# Designing a two-helix minibinder against GrpE

## The target and its site

The target is the protein GrpE, a nucleotide exchange factor that works with the bacterial chaperone DnaK. The chain modelled here may be one domain of it.

Target sequence: MTTKKSTKTRKSGKRDSVKSLRETVEVLETQMAELTEELEKKSDKNVRLLAEFDNYKRRTQEERTKLFKYAGEELAKAILPILDDLHRTLEADGKGKARTILEGIELIVAKLDKTLEDQGIVPFDSVGQDFNAELHEALMSEESDKGENVILREFEKGYNYNDKILRHAKVVVSKS

The binder is a minibinder of 65 residues, two helices joined by a very acidic loop.

Starting design: MPSEKVKEIFKMIADEKEELKNLEEEMEEDEDEDGGDDEDEELIERFIKILRKLAELLEALMEML

The two are predicted to dock like this:
Amino acid sequence: MTTKKSTKTRKSGKRDSVKSLRETVEVLETQMAELTEELEKKSDKNVRLLAEFDNYKRRTQEERTKLFKYAGEELAKAILPILDDLHRTLEADGKGKARTILEGIELIVAKLDKTLEDQGIVPFDSVGQDFNAELHEALMSEESDKGENVILREFEKGYNYNDKILRHAKVVVSKS
Amino acid sequence: MPSEKVKEIFKMIADEKEELKNLEEEMEEDEDEDGGDDEDEELIERFIKILRKLAELLEALMEML
């Protein structure tokens, strides 16, 4: 004995077309919701990254300020003894021989040079070198048998501060 | 990074050191026979000017540190 089950037929025609459009709308709405949520997550992450970057930037600037202040203190401490020596010599008010005063001044200048050198402020030699615009400033040129662009004389000593130019040397260069 | 003012101070220090060298050369060229008191006093005054200027330059440098 077989029982006949009625089959449900899907409605077709314009109703299937409306149902298909309704399903498409639901898919698009779901996709919009997912994209909106992803946008919010990316926006939140972006805000956090910007805040972290701003904190890093602020901390880095504070650390640089402390380092500059500390470096200036070290140089100031190193200069004080030379300043004391200068004032003591000036308090002597030129008493004694000119030669003795000169020798005292020369000792103070030597101590200053040593102090500057210990702080990374050092002169560089220029005479006999090839002209280099990064180190030298040519004031004039003179005829010479030493070729072209060779430094003949040095009017002002150049100085480095660590790996930077503090002052260019002022020189006279050769021309053929 | 040094400021333009710091560079100017070191230029002025170098100028004073060059003046000191010039005065030393002048003193060496004045032989033992040149014993005039006025010449010694003038040299001493020039040395004192160099000393005073160097002190001023170092004080200015310290204010910038």

The site on the target is mostly helical and mostly greasy. One stretch offers Leu75, Ile79, Ile82, Leu83, Leu86 and Leu90; another offers Ile101, Leu102, Ile105, Val109, Leu112 and Leu116. Beside them lies a strand region with Ile121, Tyr159, Tyr161 and Leu166. Charged and polar groups dot the rim: Arg99, Lys164 and Arg167 are positive, Glu106 and Asp113 are negative, and His87 can hydrogen-bond.

In the starting design, the binder's helix 1 lies along the second stretch and the strands, while helix 2 covers the first stretch. Binder residues Phe10, Leu20, Phe47, Leu51 and Leu58 supply much of the nonpolar contact, and Lys17 and Glu59 add polar links.

Structures and binding verdicts alike are computed, the verdicts being drawn from the predicted complexes, and nothing here is measured. Each candidate is compared with the current lead, which at first is the starting design.

## I13F

Ile13 sits in helix 1 of the binder and only grazes the target's Leu112. The edit swaps a branched aliphatic side chain for a larger aromatic one.

The candidate performs on a par with the current lead in silico, so the starting design stays in place. Phe13 now rests against Leu112, a fuller contact than before. Both side chains are nonpolar, which probably explains why the site tolerates either, but the extra contact brings no predicted gain.

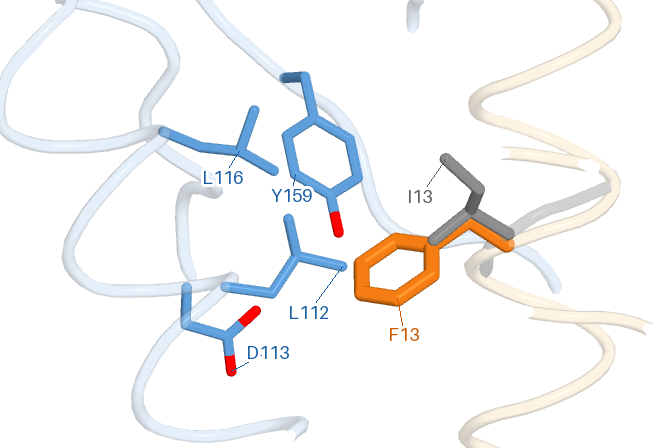
Close-up of I13F, with the old side chain in gray, the new one in orange, and the target's Leu112, Asp113, Leu116 and Tyr159 in blue. Only one of the repeated predictions is pictured each time, with dashes for its possible hydrogen bonds; the text goes by what most predictions agree on, which may be fewer bonds.

## I13R

The same position now receives a long, positively charged side chain in place of Ile13, which has only its light touch on Leu112 to lose.

I13R underperforms the current lead in silico, and the lead is unchanged. The model does not settle on a pose firm enough to show what Arg13 contacts. A likely reason is that a charged group is poorly matched to the nonpolar leucine nearby.

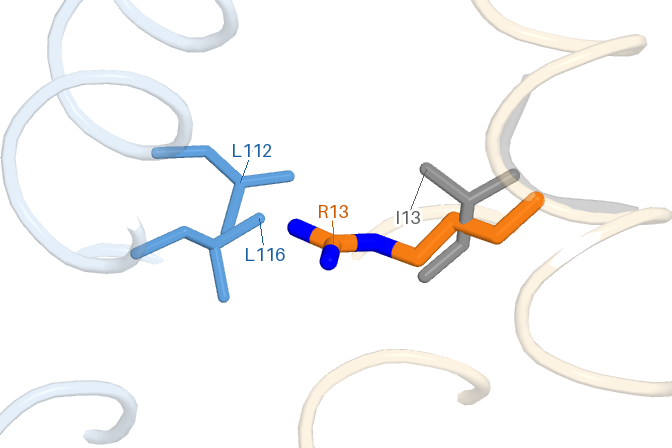
Close-up of I13R, the variant laid onto the earlier design's pose, with the target's Leu112 and Leu116.

## L58A

Leu58, in helix 2 of the binder, nestles among the target's Ile79, Ile82 and Leu112. Alanine keeps the nonpolar character but removes most of the side chain.

This candidate is a poorer predicted binder, and the starting design remains the lead. Its new contacts cannot be read with confidence. The loss is consistent with alanine being too small to fill the space that leucine occupies between the target's helices.

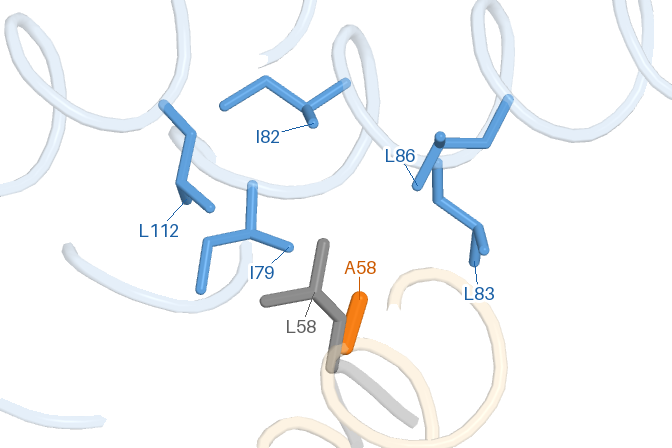
Close-up of L58A, with the target's Ile79, Ile82, Leu83, Leu86 and Leu112.

## K17R

Lys17 does several jobs from helix 1: it lies against the target's Val109, forms a salt bridge with Asp113 and hydrogen-bonds to Tyr159. Arginine keeps the positive charge in a bulkier head group.

The edit brings a predicted loss, and it is not kept. No reliable pose shows where Arg17 goes. Since the charge is preserved, charge alone does not seem to be enough here; the larger head group may fit less well.

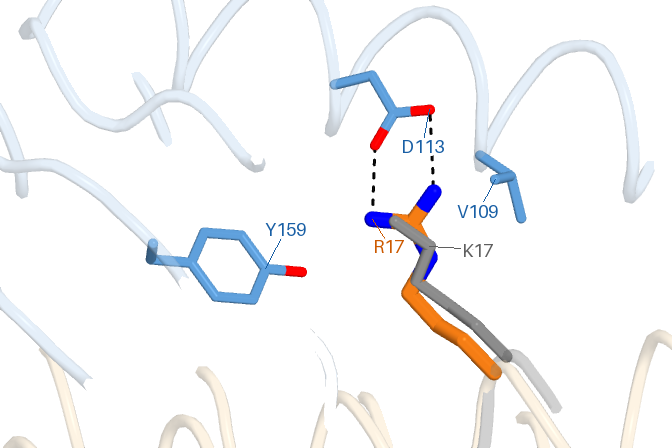
Close-up of K17R, with the target's Val109, Asp113 and Tyr159.

## I48N

Ile48 of helix 2 packs against the target's Leu90. Asparagine puts a polar amide in its place.

In silico, I48N underperforms the current lead, which stands. The variant's contacts are not predicted clearly enough to describe. The inference is simple: a polar side chain is a weak substitute for an aliphatic one beside a leucine.

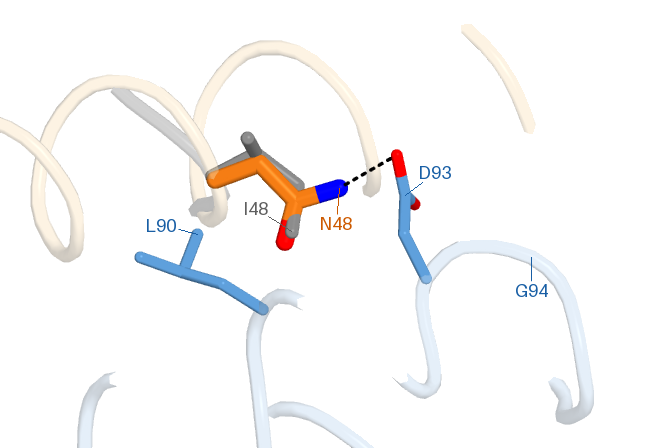
Close-up of I48N, with the target's Leu90, Asp93 and Gly94.

## L43K

Leu43 lies near the start of helix 2 and makes only slight contact with the target's Ala98. The edit trades its nonpolar side chain for a long, positively charged one.

The candidate is a poorer predicted binder, and the lead does not change. Lys43 has no dependable modelled position. Placing a charge beside a small nonpolar residue may contribute, but the original contact is so slight that it explains little of the loss.

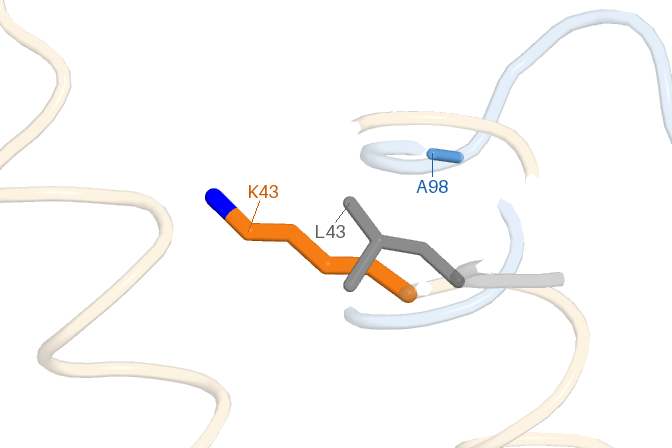
Close-up of L43K, with the target's Ala98.

## K7E

Lys7, near the start of helix 1, just brushes the target's Leu166. Glutamate reverses its charge.

K7E outperforms the current lead in silico and becomes the new lead, so every later candidate carries Glu7. The direct contacts remain light: Glu7 brushes Leu166 and now also Arg167. A negative side chain should suit the neighborhood of that arginine better than a positive one, which is a plausible source of the predicted gain.

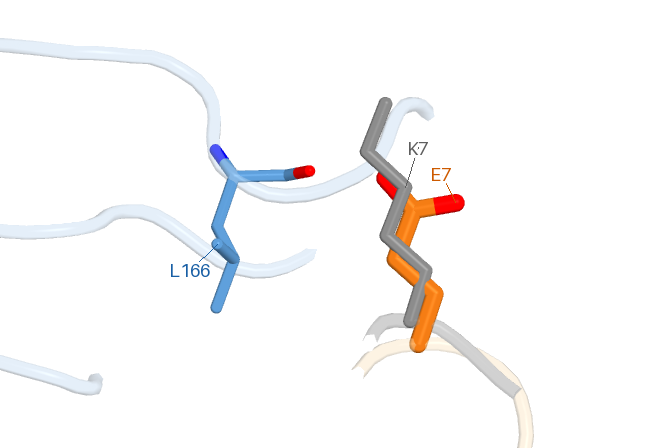
Close-up of K7E, with the target's Leu166.

## E28R

Glu28 is in helix 1. In the starting design it forms a salt bridge with the target's Arg99, but in the current lead it has no steady contact with the target. The edit turns its negative charge positive.

The result is a predicted loss, and the K7E design stays in front. Arg28 has no steady contact with the target either, so the contacts do not explain the outcome. Bringing a second positive charge into the general area of Arg99 is one possible cause, no more than that.

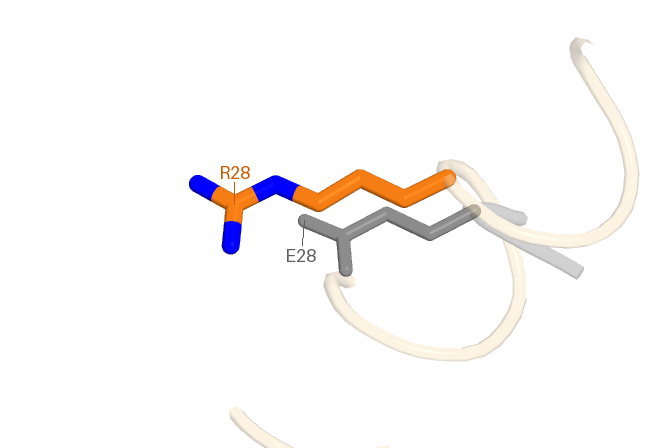
Close-up of E28R, where no target residue is close enough to be drawn.

## L58W

Position 58 is edited again, this time toward greater size. In the current lead Leu58 still packs against the target's Ile79, Ile82 and Leu112, and tryptophan would bring a large aromatic ring system to the same place.

L58W underperforms by a wide margin in silico and is set aside. Its pose is too uncertain to interpret. Tryptophan is nonpolar enough for these surroundings, so excess bulk is the likelier problem.

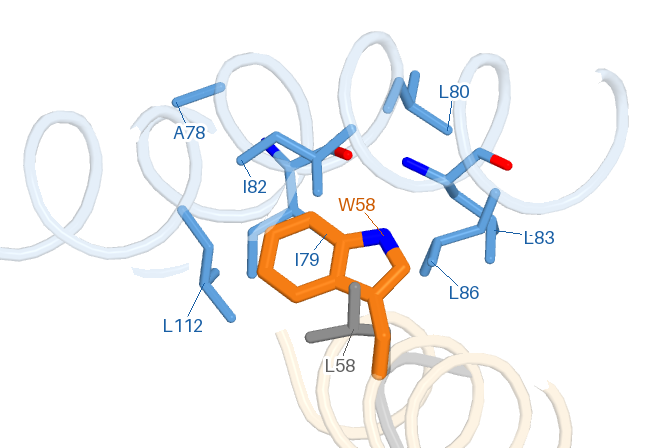
Close-up of L58W, the variant laid onto the earlier design's pose, with the target's Ala78, Ile79, Leu80, Ile82, Leu83, Leu86 and Leu112.

## F10Y

Phe10, on helix 1, packs against the target's Leu116 and Ile121. Tyrosine is nearly the same shape, with one added hydroxyl.

The candidate is a far poorer predicted binder than the current lead, which is retained. The model gives no trustworthy view of Tyr10. Because the aromatic ring is kept, the added polar group is the natural suspect in such greasy surroundings.

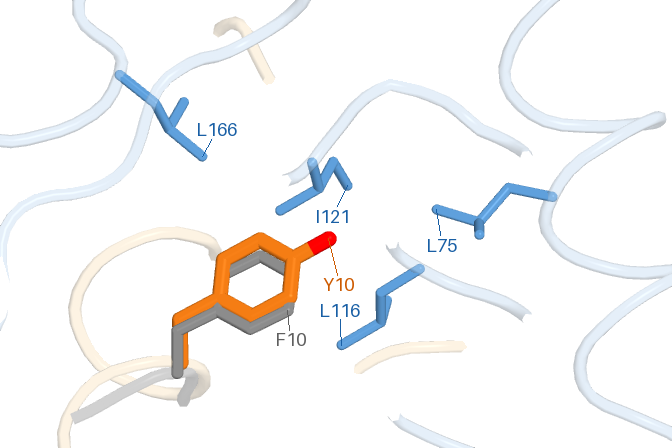
Close-up of F10Y, the variant laid onto the earlier design's pose, with the target's Leu75, Leu116, Ile121 and Leu166.

## K17R again

The lysine-to-arginine edit returns, now on a lead that carries Glu7. Here Lys17 packs against the target's Val109 and keeps its salt bridge with Asp113.

The predicted loss is large, and Lys17 stays. Once more, Arg17 cannot be placed with confidence. The same inference holds on this second background: a positive charge does not suffice, and the bulkier head group may be at fault.

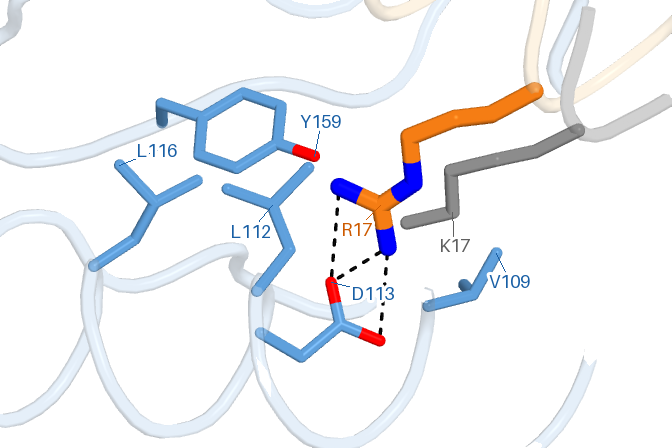
Close-up of K17R on the Glu7 background, with the target's Val109, Leu112, Asp113, Leu116 and Tyr159.

## F10N

Phe10 is edited once more, its contacts with the target's Leu116 and Ile121 unchanged in the lead. Asparagine is smaller, polar and not aromatic.

In silico this candidate falls far below the current lead, which carries on unaltered. No clear pose emerges for Asn10. Loss of nonpolar bulk, together with added polarity, offers a reasonable explanation.

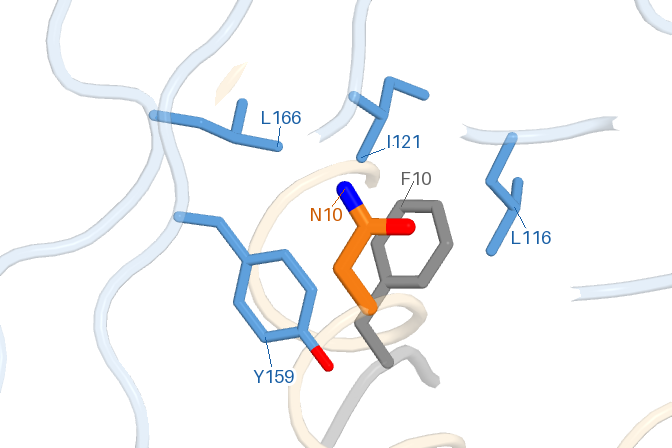
Close-up of F10N, the variant laid onto the earlier design's pose, with the target's Leu116, Ile121, Tyr159 and Leu166.

## K17Q

Glutamine now stands in for Lys17, whose partners in the lead are the target's Val109 and Asp113. The new side chain is polar but uncharged.

K17Q is a much poorer predicted binder, and the lead holds. Its contacts remain unresolved. Without a positive charge, glutamine cannot form the salt bridge with Asp113, which probably accounts for at least part of the loss.

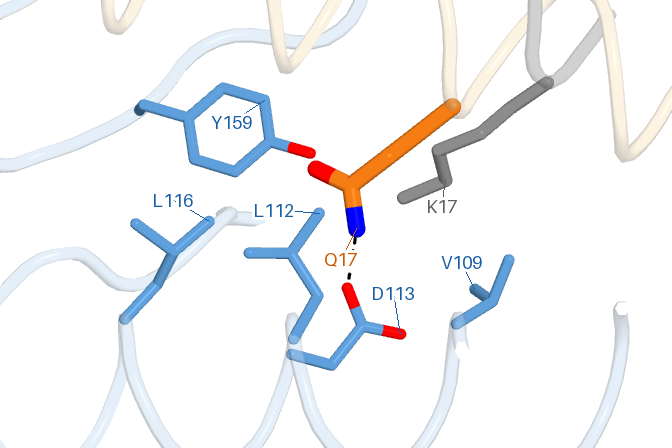
Close-up of K17Q, with the target's Val109, Leu112, Asp113, Leu116 and Tyr159.

## E59I

Glu59, in helix 2, lies against the target's Leu83 and hydrogen-bonds to His87. Isoleucine could still meet the leucine, but its side chain cannot hydrogen-bond.

A large predicted loss follows, and Glu59 is kept. Where Ile59 would sit is unclear from the model. Losing the polar link to His87 is the likely cost, one that a greasier side chain does not appear to repay.

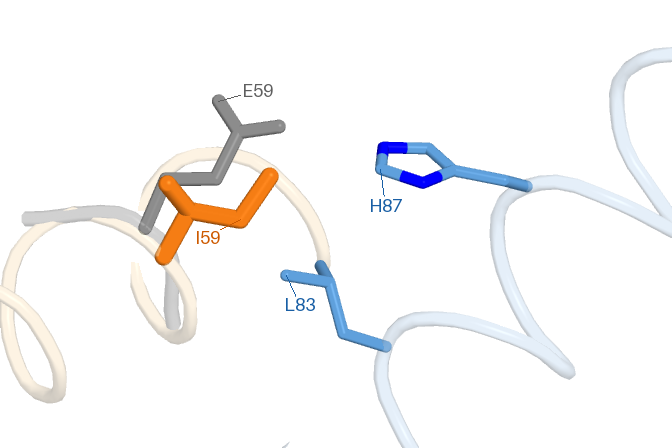
Close-up of E59I, the variant laid onto the earlier design's pose, with the target's Leu83 and His87.

## D40N

Asp40, at the beginning of helix 2, touches the target's Ala98. Asparagine is almost the same size but carries no charge.

D40N underperforms the current lead in silico, and the lead remains as it was. Asn40 lacks a confidently predicted position. The contact with Ala98 gives no obvious reason why a negative charge should matter here, so the result is left unexplained.

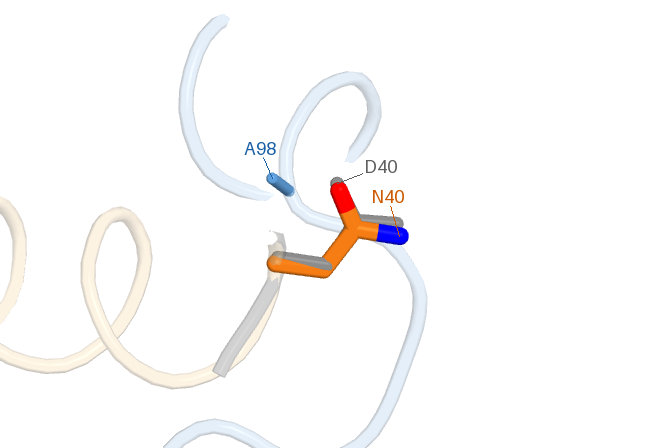
Close-up of D40N, with the target's Ala98.

## E24Y

Glu24 of helix 1 packs against the target's Leu102 but also sits near Glu106, a residue of like charge. Tyrosine removes that clash of charges and adds an aromatic ring.

Even so, E24Y is a far poorer predicted binder, and the edit is dropped. The modelled pose is too weak to reveal new contacts. The larger ring may not fit where glutamate does; in any case, relieving the repulsion does not pay off in the prediction.

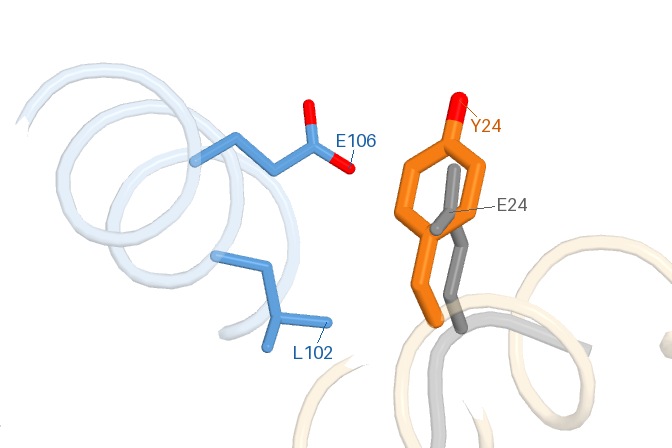
Close-up of E24Y, with the target's Leu102 and Glu106.

## L58V

A third size is tried at position 58, where Leu58 meets the target's Ile79, Ile82 and Leu112. Valine is slightly smaller than leucine and equally aliphatic.

This candidate is level with the current lead in silico, and the lead is not replaced. Val58 packs against Leu83 and Leu86 instead. Elsewhere, the binder's Ile44 gains Lys97 and Leu51 gains Leu86, while Ile48 loses Leu90 and Leu54 loses Leu86. These exchanges may roughly balance, with valine still large enough to hold a nonpolar contact.

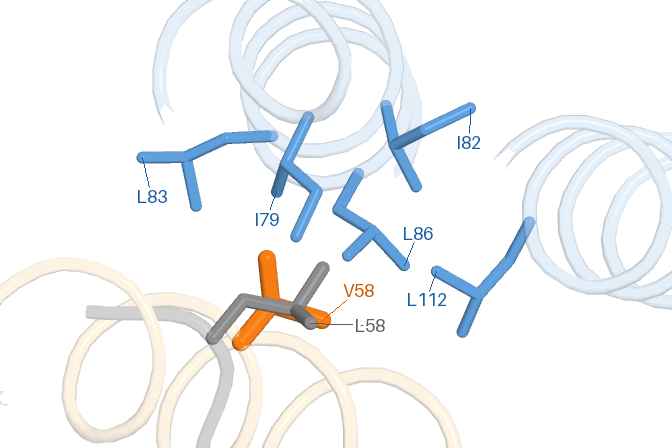
Close-up of L58V, with the target's Ile79, Ile82, Leu83, Leu86 and Leu112.

## A14V

Ala14 is in helix 1 and has no steady contact with the target. Valine adds a little nonpolar bulk.

A14V outperforms the current lead by a wide margin in silico and takes its place, carrying both Glu7 and Val14. Val14 reaches the target's Leu116 and Tyr159. Glu7 now packs against Tyr161 and forms a salt bridge with Lys164, and Phe10 gains Gln119. Some contacts disappear: Lys11 loses its salt bridge with Glu156, Met27 its contact with Arg99, and Ile44 its contact with Ala98. The added nonpolar contact at position 14 probably helps, along with the better-engaged Glu7.

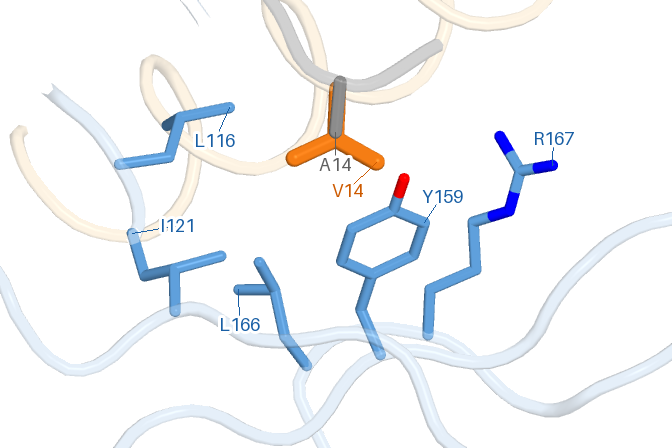
Close-up of A14V, the old binder laid onto the new pose, with the target's Leu116, Ile121, Tyr159, Leu166 and Arg167.

## The final design

The best candidate overall is the starting design with K7E + A14V, and it is a far better predicted binder than the start.

Final design: MPSEKVEEIFKMIVDEKEELKNLEEEMEEDEDEDGGDDEDEELIERFIKILRKLAELLEALMEML

Its modelled interface is confident. At one end of helix 1, Glu7, Phe10 and Val14 cover the strand region and Leu116, while Asp15 pairs with the target's Arg167. Lys17 keeps its salt bridge with Asp113 and its hydrogen bond to Tyr159. Helix 2 still lays Leu51, Leu58, Leu61 and Met62 along the target's greasy helical stretch.

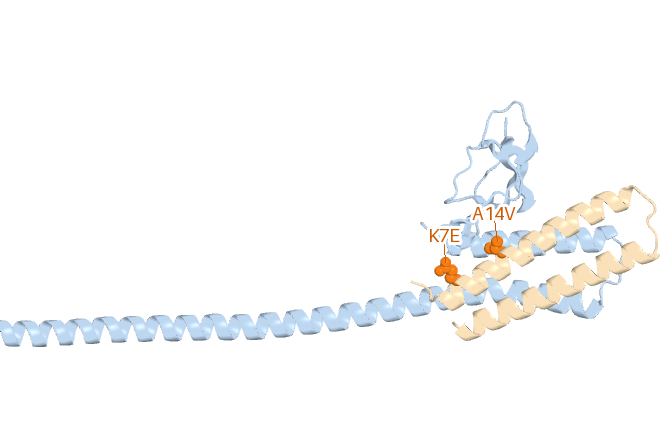
The whole final complex, with the target in pale blue, the binder in pale orange, and the side chains that differ from the start as orange spheres.

## What this site asks of a binder

The predictions favor a greasy core whose side chains are closely matched in size. Position 10 calls for phenylalanine against the target's Leu116 and Ile121: both a hydroxyl and a switch to asparagine bring large predicted losses. Position 58 wants a mid-sized aliphatic side chain. Leucine and valine rank alike, alanine appears too small and tryptophan too large. Position 48 favors isoleucine over asparagine beside Leu90, and position 13 accepts isoleucine or phenylalanine but not arginine.

Polar positions are just as particular. Position 17 needs lysine itself, since glutamine lacks the charge for Asp113 and arginine, which has it, fails on both backgrounds. Position 59 favors glutamate, which can link to His87, over isoleucine. Glutamate also does better than tyrosine at position 24, despite its like-charged neighbor Glu106.

Near the strands, the predictions favor a negative side chain at position 7, close to Arg167 and Lys164, and valine rather than alanine at position 14. Each edit is a predicted gain when added alone to the lead of its time, but the salt bridge from Glu7 to Lys164 appears only once Val14 is present, so the two may work together.

The advice for positions 28, 40 and 43 is more tentative. Glutamate, aspartate and leucine are favored there over arginine, asparagine and lysine, yet the contacts explain little of why. Overall, the things to avoid are polar groups in the greasy core, oversized rings where a mid-sized side chain fits, and the exchange of a well-placed polar partner for a merely similar or greasier one.